# Fitting a minibinder to a Rieske protein

How does a helical protein grip a surface made mostly of loops? This site on the Rieske (2Fe-2S) protein of an Omnitrophica bacterium mixed aromatic rings, which tend to favor burial, with polar groups that need new partners when water is displaced.

Target sequence: MPEYIPVFDVQDLPEEGLKALEVNGRAILIGRVNHQLVAFLDRCPHAAKPLKIGKLRGTELKCAWHGWTFDVLTGKSVPDHPAFRLTQYPVKIEGSKVLIIPPEPPQTSSL

Starting minibinder, 73 residues: LSARLRRLMRRFGRMFVRKYRKIRSRVRGKSPEEIDDMIFEEMSEEEKEEMRRENAGPALYFFVERVRKNGLQ

Backbone model:
């Protein structure tokens, strides 16, 4: 079964907004948006550019490059083009900790 | 095709065609993402900012998909 891992104390999580962190070699944006926990890959699915430098307005994260915007609750672009979705991760609060099911490690050999 | 995406195509479509005509001799063998970027880079800074303001990236990508399939119609 997939396993949640702790990533923050809840006290370090902003009431609204995103934080960048690295988990298993992947850049992740995690935070609270519209009173909901979100976690997703810090990569624009269109051009692979970092999303962390984009602008978040409400639930919509605007990529700084080619005029793509994504709803961080649903992972869909706005307006939606089905070819591109955010890569989202399960996230929850348990006790004083924020937990995610982390991305899979890179396919590079760890044997 | 969503109503918002159709409105963006109407608003930006003539500009997309103008930019595409400038680069189409160089699109053989290019991916949709490469062609999308080539068109975007032909835009003035003002045109780029309008694209960002209007969230028009999906419309440009849709345009690229159509011209690769059908050519300019």
């Amino acid at each position: 079964m997939p396993e949640y891992i702790p990533v923050f104390d809840v006290q370090d999580l902003p009431e609204e907004g995103l934080k960048a962190l690295e988990v298993n070699g992947r850049a992740i944006l995690i935070g609270r948006v519209n009173h909901q926990l979100v976690a997703f890959l810090d990569r624009c699915p269109h051009a692979a550019k970092p999303l962390k430098i984009g602008k978040l307005r409400g639930t919509e994260l605007k990529c700084a490059w080619h005029g793509w915007t994504f709803d961080v609750l649903t992972g869909k672009s706005v307006p939606d083009h089905p070819a591109f979705r955010l890569t989202q991760y399960p996230v929850k609060i348990e006790g004083s900790k924020v937990l995610i099911i982390p991305p899979e490690p890179p396919q590079t050999s760890s044997l | 095709l969503s109503a918002r995406l159709r409105r963006l195509m109407r608003r930006f479509g003539r500009m997309f065609v103008r930019k595409y005509r400038k680069i189409r001799s160089r699109v053989r063998g290019k991916s949709p993402e490469e062609i999308d970027d080539m068109i975007f880079e032909e835009m003035s800074e003002e045109e780029k900012e309008e694209m960002r303001r209007e969230n028009a990236g999906p419309a440009l990508y849709f345009f690229v998909e159509r011209v690769r399939k059908n050519g300019l119609q």

All structures and binding outcomes here were computed, not measured. Each candidate made replacements in the binder and was compared with the baseline, the best design up to that point.

## D to Q at position 36

Replacing D36 with glutamine in helix 2 was predicted to be severely damaging. The aspartate had hydrogen-bonded to target H46 and rested against it, whereas the candidate could not be placed reliably. The negative charge, shorter reach or both may have mattered.

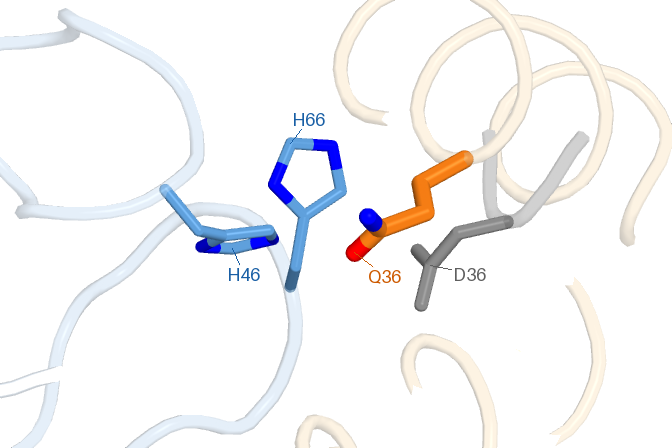
D (gray) to Q (orange) at position 36, with target H46 and H66 in blue. Throughout, dashed lines are the polar contacts of just the one model drawn; the text counts only contacts that most of the models share.

## L to A at position 5, N to Q at position 55

This pair made a poorer predicted binder. In helix 1, A5 settled against target P79, which leucine had only grazed. Loop residue Q55 kept the hydrogen bond to target T69 but merely leaned on K62. Bonds from binder D37 to target H66 and binder R52 to target K62 also disappeared, suggesting a wider disturbance.

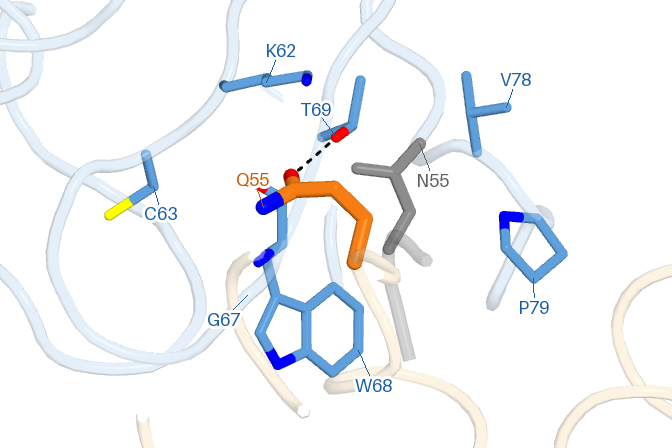
N to Q at position 55, with target K62, G67 and T69.

## R to I at position 52, F to N at position 62

By the model, this candidate was far less likely to bind, and its placement was uncertain. R52 in helix 3 had hydrogen-bonded to the backbone of target W65, which an isoleucine side chain cannot do. F62 in helix 4 had only brushed target H81, though its loss could also have contributed.

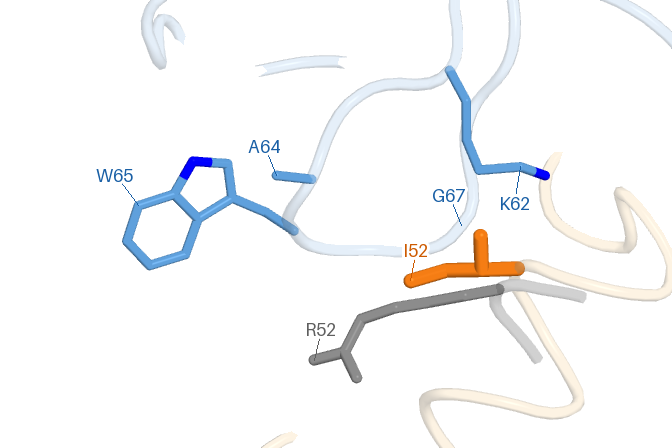
R to I at position 52, overlaid on the baseline pose, with target K62, A64, W65 and G67.

## F to S at position 40

Serine here gave a much poorer predicted binder, with no dependable bound structure. F40 in helix 2 had lain against target W65 and H66. A small hydroxyl side chain probably could not cover those rings as phenylalanine had.

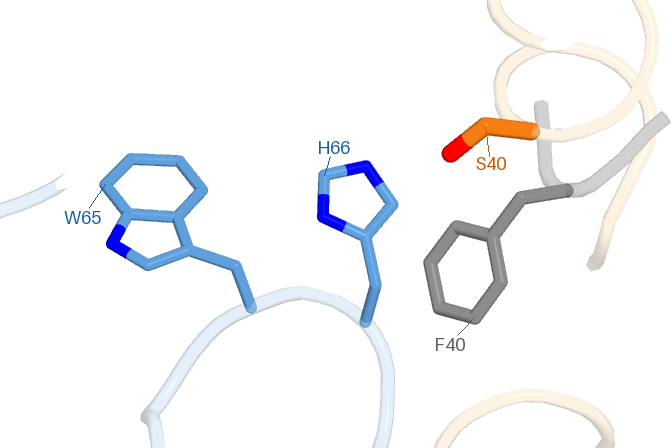
F to S at position 40, overlaid on the baseline pose, with target W65 and H66.

## M to I at position 51

This helix 3 replacement was predicted to be advantageous and entered the baseline. Methionine had grazed target G67, and isoleucine grazed both G67 and H66. Such faint contacts did not explain the gain.

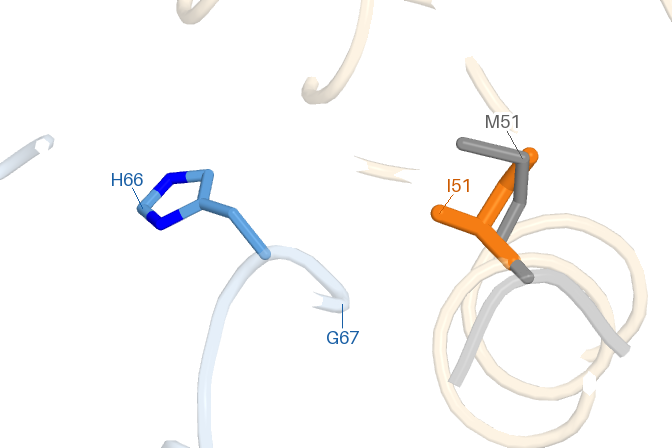
M to I at position 51, with target H66 and G67.

## L to E at position 8, R to Y at position 52

Together, these replacements made binding far less likely in the model, leaving no trustworthy complex. L8 in helix 1 had covered target P79, a nonpolar partner ill suited to glutamate. R52 had bonded to the backbone of target A64 and W65, an arrangement tyrosine would struggle to copy. Either change could have been responsible.

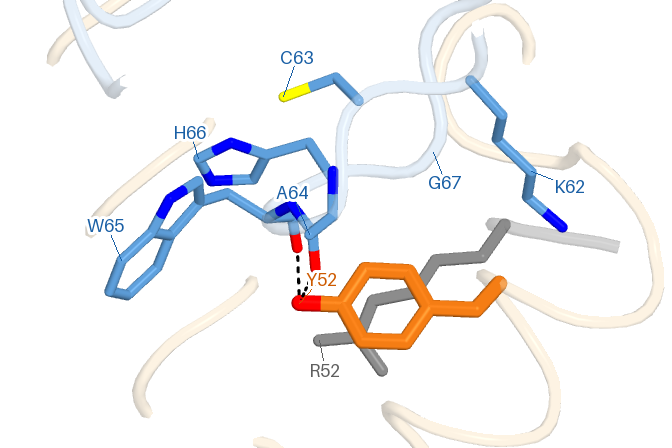
R to Y at position 52, with target K62, A64, W65 and G67.

## R to A at position 4, D to N at position 37

The result was a better predicted binder, and both replacements were kept. In helix 1, A4 retained little of arginine's contact with target P79. In helix 2, N37 only skimmed target H66, to which aspartate had hydrogen-bonded. Both contacts diminished, leaving the improvement unexplained.

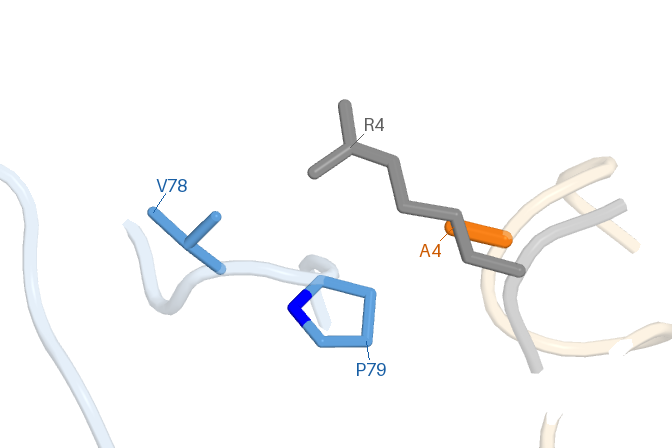
R to A at position 4, with target V78 and P79.

## P to I at position 58, E to H at position 65

These helix 4 replacements were predicted to be highly damaging, and no reliable binding arrangement emerged. P58 had nestled against target W68 and P79, while E65 had hydrogen-bonded to target H81. Losing proline's compact ring, glutamate's carboxylate or both may have undone the fit.

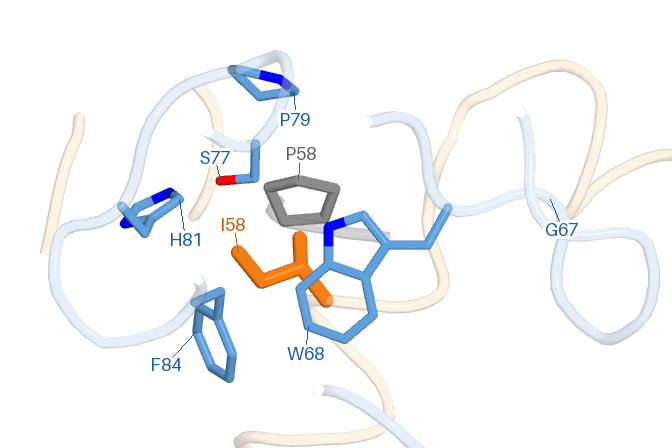
P to I at position 58, with target W68, P79 and H81.

## E to I at position 33

Isoleucine at this helix 2 position was predicted to be tolerated, with essentially no change, so the baseline kept E33. I33 pressed against target F84, which glutamate had scarcely reached. Binder A4 and L5 also closed onto target P79, and binder N37 bonded to target H66, but the extra contacts brought no clear benefit.

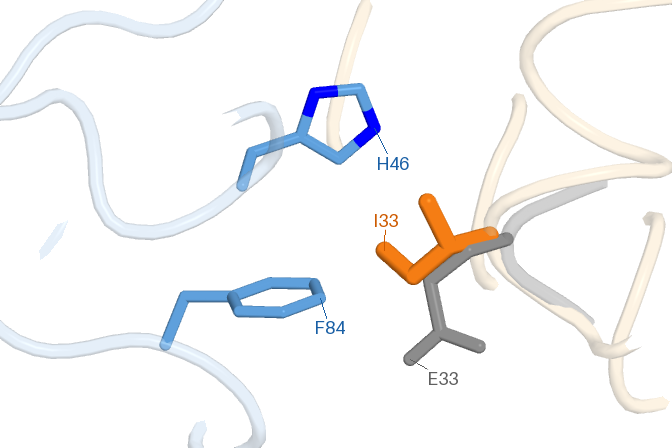
E to I at position 33, with target H46 and F84.

## D to N at position 36, Y to N at position 61

The double asparagine candidate was a far poorer predicted binder and lacked a convincing placement. D36 had bonded to target H46, while Y61 in helix 4 had spanned target W68, H81, A83 and F84. Asparagine probably could not fill that aromatic patch, although the lost charge at position 36 might also have mattered.

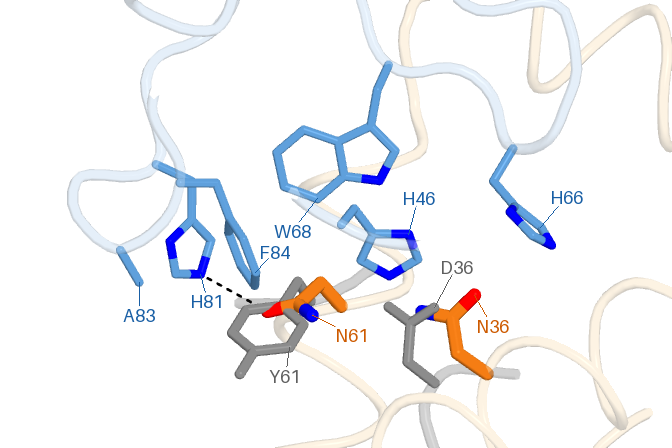
Y to N at position 61 and D to N at position 36, with target H46, W68, H81 and F84.

## L to Y at position 8, G to P at position 57

Binding became much less likely, by the model, which could not settle on a complex. G57 in helix 4 had shared a backbone hydrogen bond with target G67, and proline lacks the amide hydrogen to donate one. Tyrosine may also have crowded target P79, where L8 had sat.

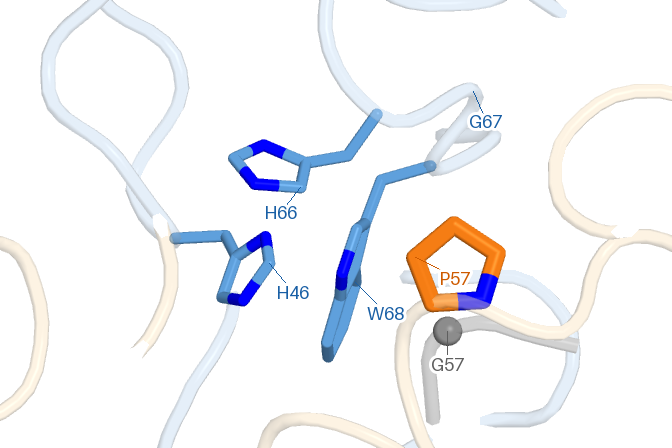
G to P at position 57, with target H66, G67 and W68.

## E to K at position 33, F to H at position 62

This candidate was more likely to bind, by the model, and became the baseline. Where E33 had only brushed target F84, K33 lay against F84 and H46 and hydrogen-bonded to the H46 backbone. Lysine's hydrocarbon stem and amino tip plausibly suited that mixed surface. Binder H62, like F62, hardly met target H81, but neither replacement was tested alone.

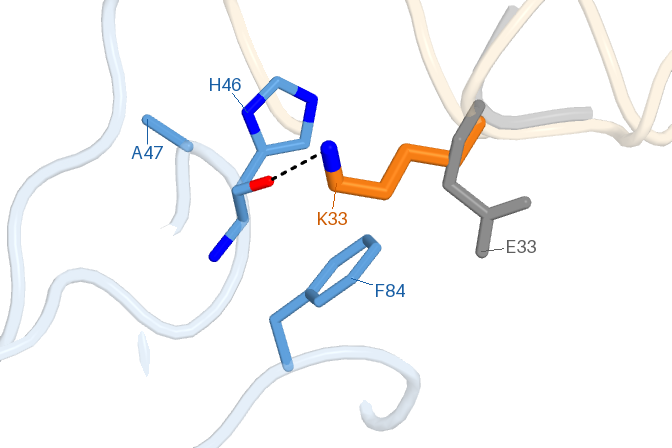
E to K at position 33, with target H46, A47 and F84.

## P to R at position 58

On its own, arginine in place of P58 was predicted to be severely damaging. No credible bound structure remained, suggesting that a long, charged side chain could not take over proline's snug seat against target W68 and P79.

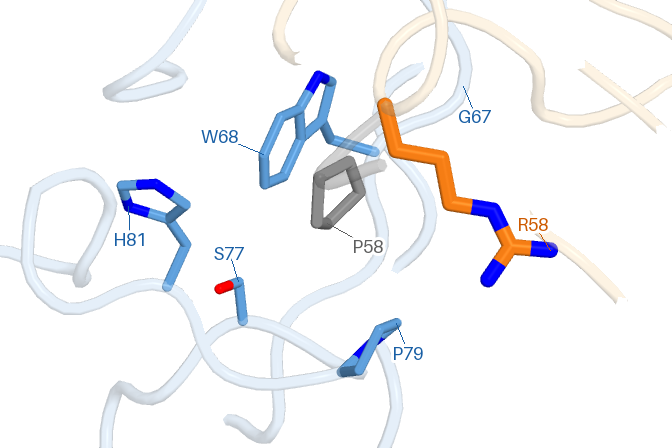
P to R at position 58, with target W68, S77 and P79.

## F to Q at position 40, E to R at position 65

A much poorer predicted binder resulted from this pair. Q40 still rested on target H66, as F40 had, but R65 lost glutamate's bond to target H81 and found no lasting partner. Binder K33 also stopped packing against target H46, and binder R52 lost its bond to the target A64 backbone. The disruption apparently spread beyond the replaced positions.

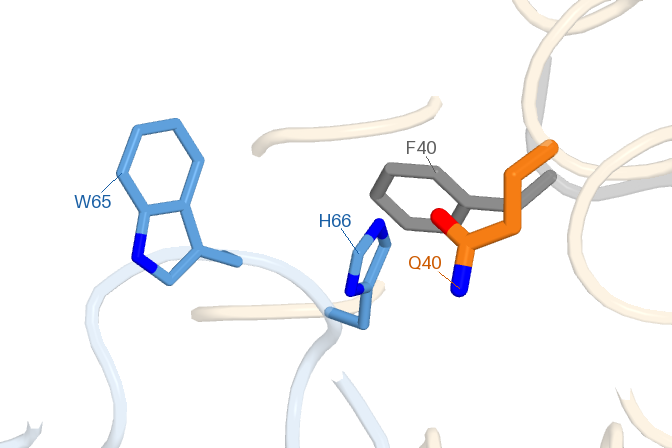
F to Q at position 40, with target W65 and H66.

## K to A at position 33, P to F at position 58

The model found this combination far less likely to bind and could not position it with confidence. Alanine lacked the reach that had brought K33 to target H46 and F84. Phenylalanine may have been too bulky for proline's place beside target W68 and P79.

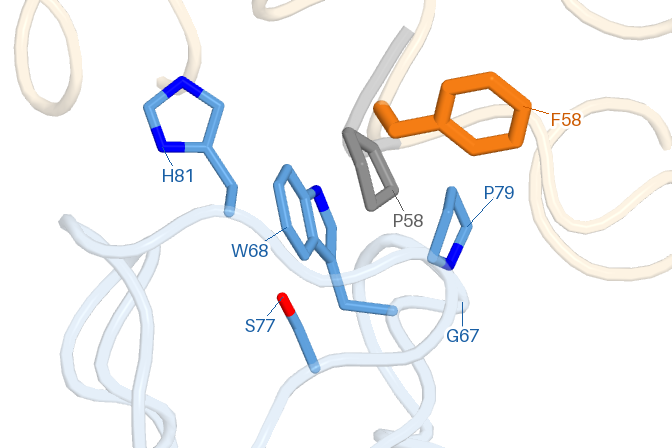
P to F at position 58, with target W68, P79 and H81.

## R to D at position 52, P to Y at position 58

These replacements were predicted to be very damaging, leaving the binding geometry unresolved. Aspartate could not donate arginine's hydrogen bonds to the backbone of target A64 and W65, and tyrosine probably overfilled proline's space at target W68 and P79. Their effects could not be separated.

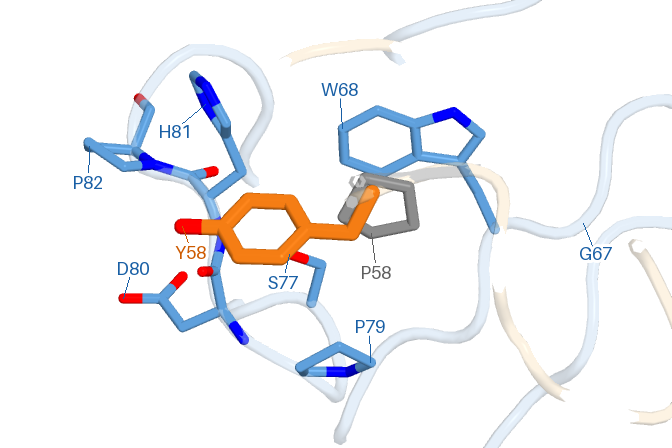
P to Y at position 58, overlaid on the baseline pose, with target W68, P79 and H81.

## The resulting design

The best design was a far better predicted binder than the start. It carried R to A at position 4, E to K at position 33, D to N at position 37, M to I at position 51 and F to H at position 62, and its interface was modelled with confidence.

Final sequence: LSAALRRLMRRFGRMFVRKYRKIRSRVRGKSPKEIDNMIFEEMSEEEKEEIRRENAGPALYHFVERVRKNGLQ

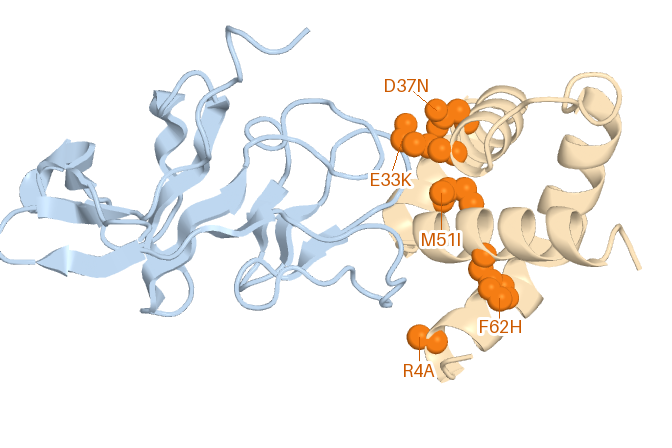
The final complex, with the target pale blue, the binder pale orange and side chains differing from the start as orange spheres.

## What this target wants from a binder

The predictions favored a close fit at the start of helix 4: binder A56 and G57 pairing backbones with target G67, and compact P58 against target W68 and P79. They also favored aromatic cover, with binder F40 on target H66 and binder Y61 across target W68, H81, A83 and F84. Nonpolar A4, L5 and L8 on the binder gathered around target P79.

The preferred polar contacts joined binder acids D36 and E65 to target H46 and H81 respectively, and the short amide of binder N55 to target K62 and T69. Long hydrogen-bond donors, binder K33 and R52, reached the target backbone.

The clearest things to avoid, each tested alone, were glutamine at position 36, serine at 40 and arginine at 58. Paired replacements also cautioned against other large residues at 58 and against giving up R52. Predicted gains came from changes around these central contacts, and adding contacts did not by itself make binding more likely in the model.